A tryptophan lies on a strand of our target, a YlxP-like protein from Actinomycetes, with its broad ring within reach of a nanobody's CDR3 loop. We will alter that nanobody and compare each design with the parent sequence, meaning the best one so far. Every structure and effect here is computed, from comparisons of predicted interfaces, and none is measured.

The target: MTGPTGRGRVHRDMWIGWIEFDYLLGDVHSLKQKRSVTKPLLAEIRRKFAVSAAEVDHLDLHRRAAIGVTAVSPDRAHLTELLDTVERFGADRPDIQLVATRRRQISSYDID

The starting nanobody: EVQLVESGGGLVRAGGSLRLSCAASLRSLSGYVNIVGWFRQDPGKEREFVAAIDWNAGYTSYPDSVKGRFTISKDNARNAVYLQMNNLKPEDTAVYYCAVLRLQSIGFGAKFYWGQGTQVTVSS

Backbone model:
């Protein structure tokens, strides 16, 4: 059974945004050592921002991690500002190399 | 794969309270970026966002229409999310759906998983 679908009536949407940071981790030689780098980073992101965060790709690679960050808001402009701030934070990491950033922002009508 | 089962709906008089529950069937919601939320819909009307909680960080979000009256919460041990609805009004009458948003790196998308819904009816 599929859930409810959005149609052309007046309702408030939920705005959803996410960012994926693709990092190279440098001097890391095991998955356990990788977690000692990635777990504090995830905790810092969650602490500083009203967002969810997790490692979402490269889980079996020692020296690479994709960190996904997502947020929701009923206010589109607020979500945009939050994502701008998170993106700057993720790019300003002198201790790890950011290889790529991907970002997307959608309304709940765009998901079915 | 995520399966969601809502419960706690029913008939209540205006001013009353109900607590909705949503239990997830997957092994764990941890380890992925997850947002769990509630939506509601009357027949013939558009779906309305009601509440969301970030599973990992615990931050919550509400539209103005329910802010101060509705509270979303979670129970990690039971793999469950709750919606406490206080001071209910006839306009809160709707089918309430639980939904889970998971971030997916492949295709760089997000996928909602939906429950079957539970009816809430508020009479004066």
């Amino acid at each position: 059974m599929t859930g409810p679908t959005g149609r052309g009536r007046v309702h408030r949407d939920m705005w959803i945004g996410w960012i994926e940071f693709d990092y190279l981790l440098g001097d890391v030689h095991s998955l356990k050592q990788k977690r000692s780098v990635t777990k504090p980073l995830l905790a810092e992101i969650r602490r500083k921002f009203a967002v969810s965060a997790a490692e979402v790709d490269h889980l079996d690679l020692h020296r690479r991690a994709a960190i996904g960050v997502t947020a929701v808001s009923p206010d589109r402009a607020h979500l945009t500002e939050l994502l701008d701030t998170v993106e700057r934070f993720g790019a300003d990491r002198p201790d790890i190399q950011l290889v790529a950033t991907r970002r997307r922002q959608i309304s709940s009508y765009d998901i079915d | 794969e995520v399966q969601l089962v809502e419960s706690g709906g029913g008939l209540v008089r205006a001013g009353g309270s109900l607590r909705l529950s949503c239990a997830a069937s997957l092994r764990s919601l941890s380890g992925y970026v997850n947002i769990v939320g509630w939506f509601r819909q009357d027949p013939g009307k558009e779906r309305e966002f009601v509440a969301a909680i970030d599973w990992n960080a615990g931050y919550t979000s509400y539209p103005d229409s329910v802010k101060g009256r509705f509270t979303i919460s979670k129970d990690n041990a039971r793999n469950a999310v709750y919606l406490q609805m206080n001071n209910l009004k006839p306009e809160d009458t709707a089918v309430y759906y639980c939904a889970v948003l998971r971030l997916q790196s492949i295709g760089f998308g997000a996928k909602f998983y939906w429950g079957q819904g539970t009816q809430v009816t508020v009479s004066s």

Numbering runs straight along each chain, with no antibody scheme. The tryptophan is target W18, and replacements are always in the binder.

We begin with G31T in CDR1 and F108Y in CDR3. The glycine grazes target A54 and E55, while the phenylalanine rests against target W18, E20, R102 and R103. With this pair, predicted affinity stays about where it was. Neither new residue keeps a lasting contact, but binder I106 picks up target E20 and D57, which may compensate. We keep the parent.

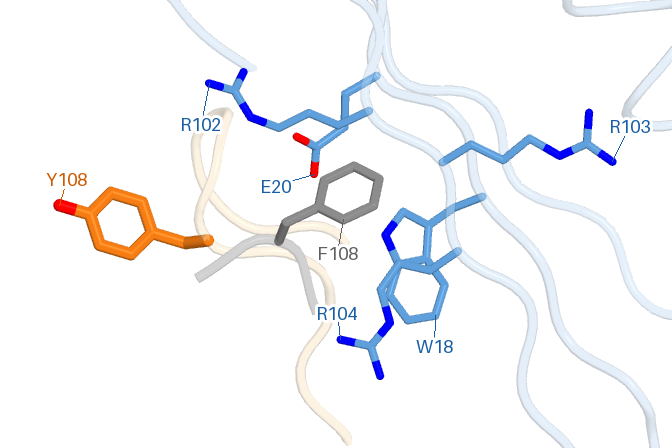
F108Y, with the old side chain in gray, the new one in orange, and target W18, E20 and R102 to R104 in blue. Throughout, dashed lines are the polar contacts of just the one model drawn; a bond that most other predictions lack is treated as absent in the text.

Next is S105W, in CDR3. The serine hydrogen-bonds to target E20 and D57 and touches V56. In modelled binding, the advantage goes to the variant, by a wide margin. The tryptophan spreads over target W18, I19, E20, V56 and G68, and its backbone hydrogen-bonds to R102. Covering this largely nonpolar patch is probably worth much more than the serine's polar bonds. This design becomes the parent.

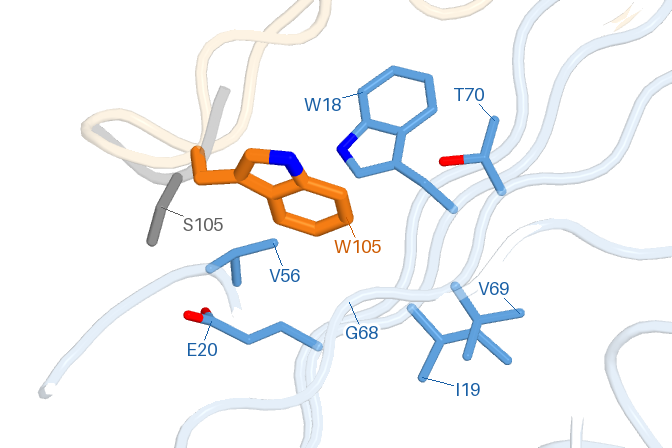
S105W beside target W18, I19, E20, V56 and G68.

Now F108M, where the ring currently meets target W18, I19, E20 and R102 to R104. The predicted interaction loses strength against the parent. Methionine retains W18 and the arginines and makes a backbone hydrogen bond to R104, but lets go of I19 and E20. Binder W105 also loses I19 and its bond to R102, so the flexible chain may support the loop less well. The phenylalanine stays.

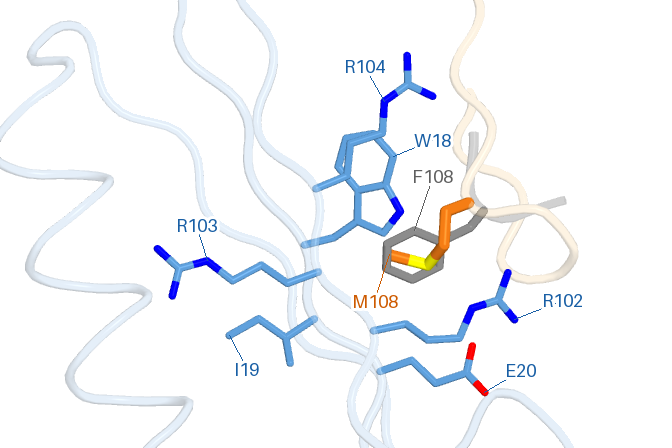
F108M among target W18, I19, E20 and R102 to R104.

L101V and F112I come together in CDR3. The leucine touches target I16, and the phenylalanine touches M14, I16 and I111. According to the prediction, the pair makes the binder better at holding the target. The valine now reaches all of those target residues, while the isoleucine keeps only I111. Smaller, branched side chains may let the hydrophobic surfaces settle together, though we cannot divide the credit. Both are carried forward.

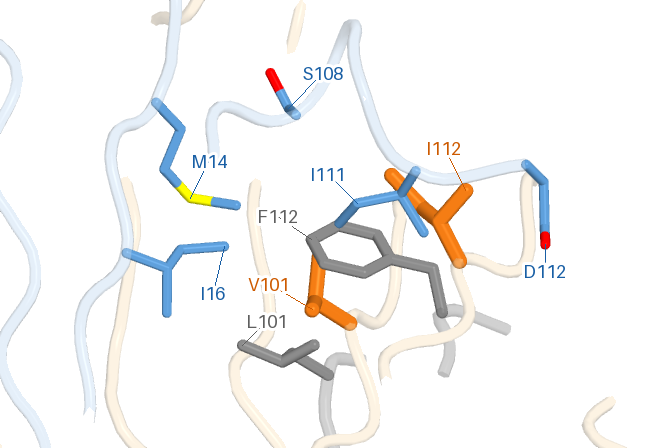
L101V and F112I near target M14, I16 and I111.

Then we have A52R in CDR2, with I112V. The alanine just brushes target M14 and V72, and the isoleucine leans on target I111. The model reports severely impaired binding. It finds no reliable arrangement for the complex, so there are no new contacts to read. A long, charged arginine in a nonpolar spot is a plausible cause, but the valine may contribute. Neither is kept.

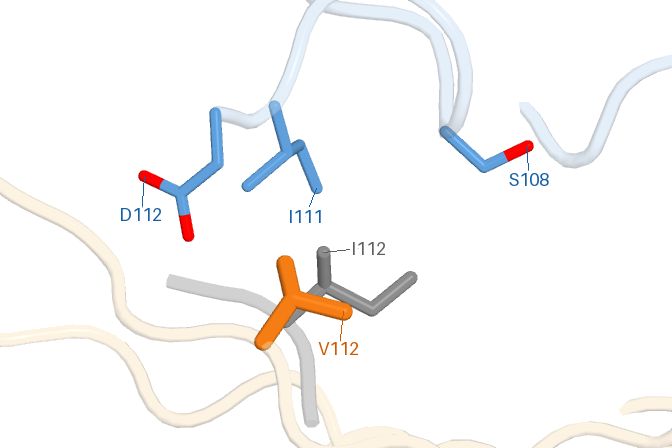
I112V, laid onto the parent's pose, near target S108, I111 and D112.

Consider F108L. The parent's ring lies against target W18, E20 and R102 to R104, with a backbone hydrogen bond to R104. The expected effect on affinity is detrimental. Leucine keeps all of this except E20, and farther away binder R47 loses its backbone bond to target Y109. Being hydrophobic seems insufficient here, perhaps because a flat ring lies better along arginine side chains. The parent stands.

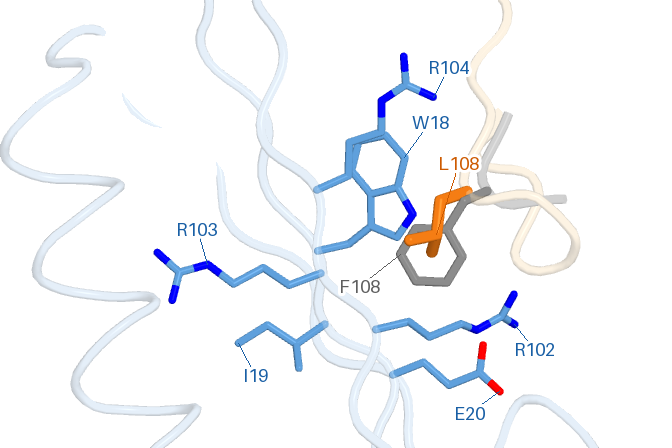
F108L facing target W18, E20 and R102 to R104.

Over in CDR1 we have I35S, at an isoleucine that contacts target M14, I16 and V72. With this replacement, predicted affinity falls sharply. Serine only skims M14 and V72, and binder S61 loses V72 as well. A small, polar side chain probably leaves a gap in the hydrophobic cluster. We keep the isoleucine.

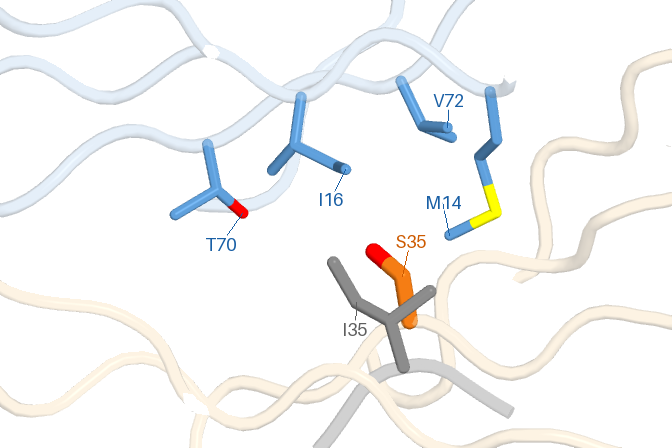
I35S beside target M14, I16, T70 and V72.

The next design combines V101I and G107R in CDR3. The valine sits against target M14, I16 and I111, and the glycine is at the fringe of target R102. In computed binding, the parent has the advantage. Isoleucine keeps the valine's partners, binder I35 loses I16, and the arginine finds no stable partner. Crowding at 101, or lost flexibility and added positive charge at 107, could be responsible. Both are dropped.

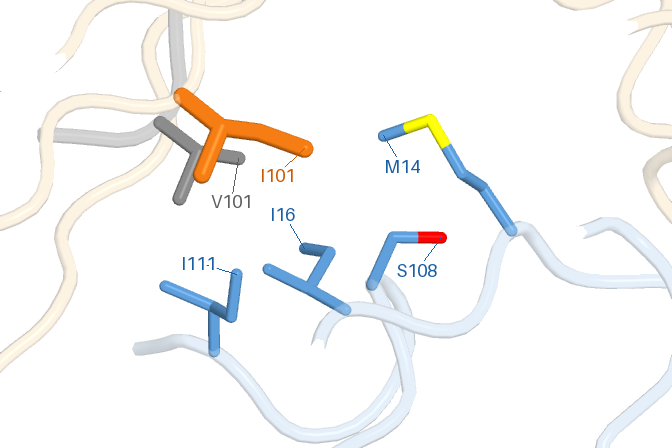
V101I next to target M14, I16 and I111.

Now take S61P in CDR2 with L103I in CDR3. The serine touches target V72, and the leucine touches target I16 and W18. The modelled interaction gains strength over the parent. Proline holds V72 and adds P74, while isoleucine keeps only W18. In CDR2, binder A52 now meets target M14, and binder A57 makes a backbone hydrogen bond to target S52. The proline's rigid, nonpolar ring may help seat this region, but neither replacement is tested alone. This is our new parent.

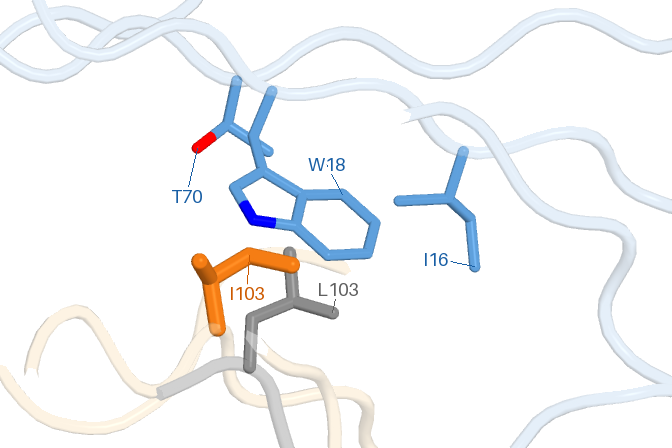
L103I with target I16, W18 and T70.

D54E lengthens a CDR2 aspartate that hydrogen-bonds to target S52. The prediction leaves the binder no better or worse at holding the target. Glutamate bonds to both the side chain and backbone of S52 and touches V51, but binder A57 gives up its hold on those same residues. The gains and losses appear to cancel, and the aspartate stays.

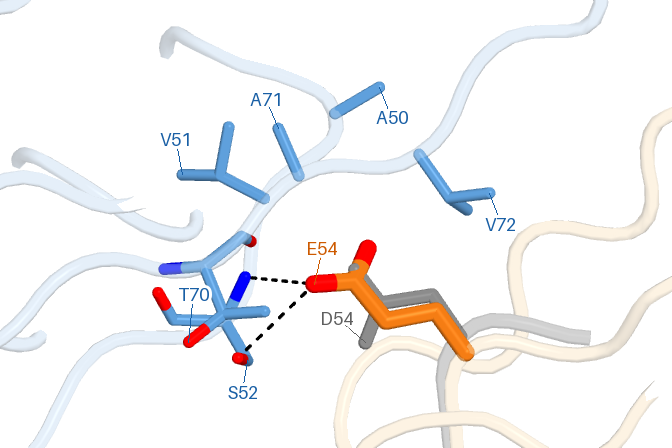
D54E near target V51, S52, T70 and V72.

F108G removes the ring that lies across target W18, E20 and R102 to R104. Computed binding is impaired. Glycine makes no persistent contact, and binder W105 again loses I19 and its bond to R102. The ring probably both covers the target and braces its neighbor, so we retain it.

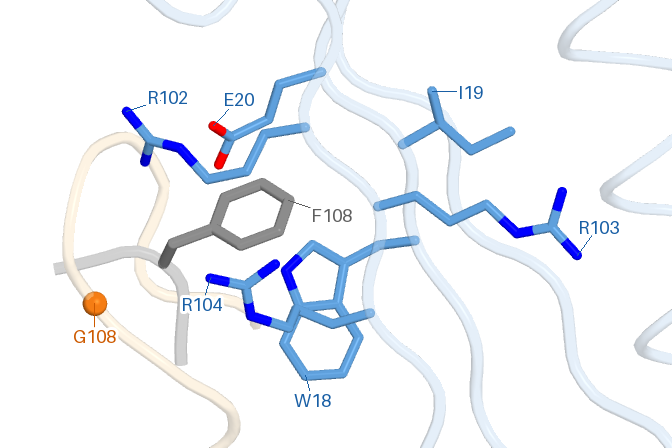
F108G opposite target W18, E20 and R102 to R104.

Next come I35L and, in CDR3, K111R. The isoleucine meets target M14, I16 and V72, whereas the lysine hardly reaches target I111. The predicted effect on affinity is unfavorable. Arginine stays just as peripheral, while leucine loses M14, as does binder A52. That hints that the branching of residue 35 matters, although the paired design cannot prove it. The parent is unchanged.

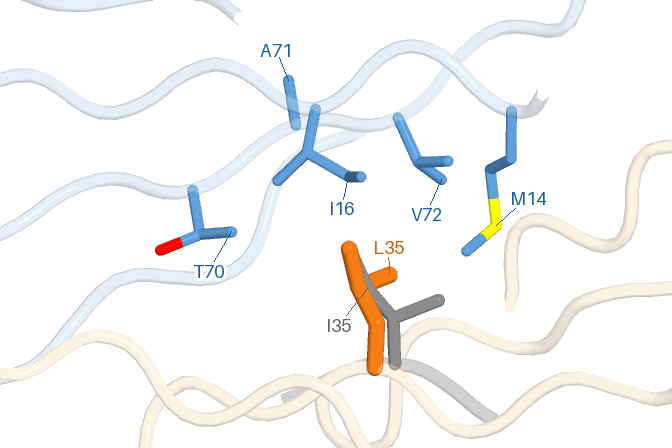
I35L among target M14, I16, T70 and V72.

With I103R, we replace an isoleucine resting on target W18. Predicted affinity drops steeply, and the model can no longer place the binder with confidence. Arginine can stack on tryptophan, but here its length and charge probably disrupt a snug nonpolar contact. The isoleucine remains.

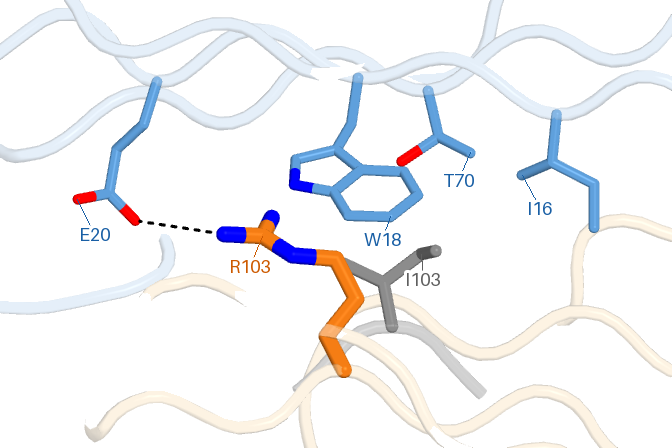
I103R near target I16, W18, E20 and T70.

Another design pairs I106R with F108M. The isoleucine has no regular partner on the target, and the phenylalanine covers target W18, E20 and R102 to R104. The modelled binding comparison favors the parent. Arginine forms a salt bridge with target D57 and a backbone hydrogen bond to E20, but methionine comes away from the surface. Since F108M alone hurt an earlier parent, the new polar contacts likely fail to repay the lost ring. Neither is adopted.

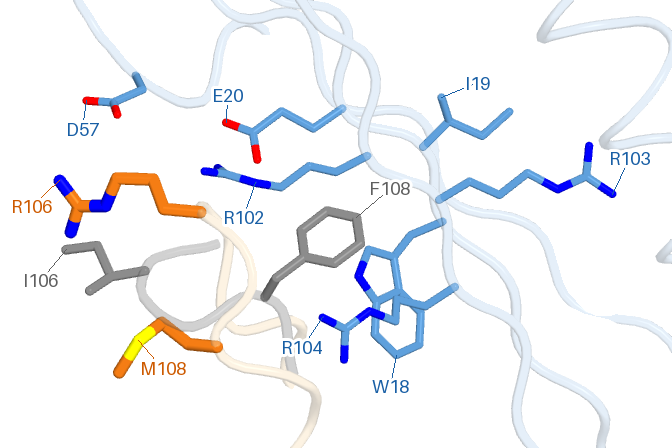
I106R and F108M with target W18, E20, D57 and R102 to R104.

F108Q puts a polar amide in place of that same ring on target W18, E20 and the arginines. The predicted interaction is weaker than the parent's. Glutamine does not settle on the target, and binder W105 loses I19 and its bond to R102. Hydrogen-bonding ability seems a poor substitute for a broad, flat face, and we keep the parent.

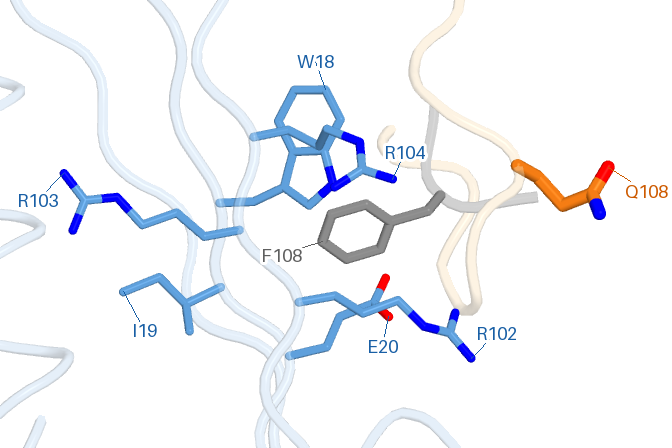
F108Q beside target W18, E20 and R102 to R104.

We turn to D54E together with W105F. The aspartate bonds to target S52, and the tryptophan spans target W18, I19, E20, V56 and G68. By the prediction, this binder is worse at holding the target. Glutamate still bonds to S52, and phenylalanine keeps the tryptophan's partners except I19. Because D54E alone made little difference on this parent, the smaller ring is the likelier cause. Both are set aside.

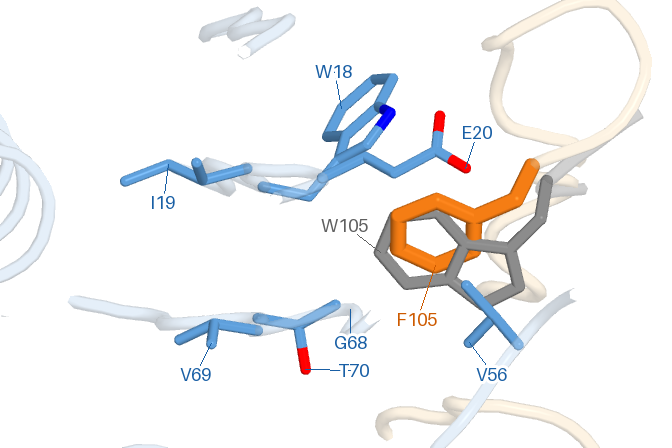
W105F against target W18, I19, E20, V56 and G68.

The best design overall therefore carries S61P, L101V, L103I, S105W and F112I. Its interface is modelled with confidence, and its predicted binding is far better than the starting nanobody's.

Its sequence: EVQLVESGGGLVRAGGSLRLSCAASLRSLSGYVNIVGWFRQDPGKEREFVAAIDWNAGYTPYPDSVKGRFTISKDNARNAVYLQMNNLKPEDTAVYYCAVVRIQWIGFGAKIYWGQGTQVTVSS

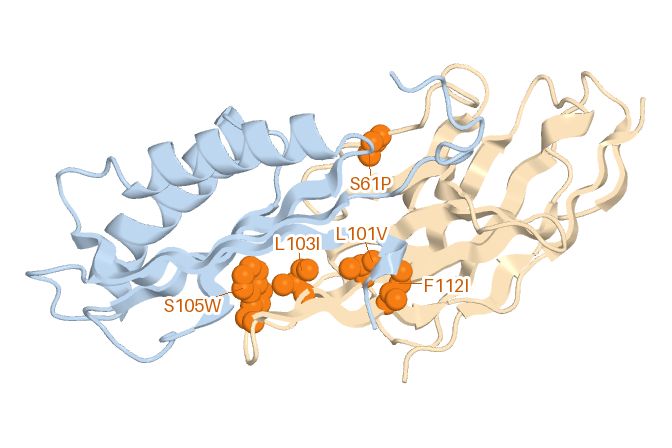
The final complex, with the target in pale blue, the binder in pale orange, and side chains that differ from the start as orange spheres.

So what does this target want? Around target W18, the predictions favor large aromatic side chains: tryptophan at binder 105, reaching across to I19, V56 and G68, and phenylalanine at 108, along the arginines. Tyrosine at 108 ties only in an early, paired design, and every nonaromatic replacement there does worse. Isoleucine at 103 completes the cover of W18.

Over target M14, I16, V72 and I111, they favor compact, branched hydrophobic residues: isoleucine at binder 35, and valine at 101 together with isoleucine at 112. Proline at 61, adopted along with I103, extends the contact to target P74, and either acidic residue at 54 can bond to target S52.

They weigh against shrinking the rings, putting serine at 35, and bringing arginine into the nonpolar contacts at 103 and possibly 52. On this surface, the predictions reward a close hydrophobic fit more than added polar bonds.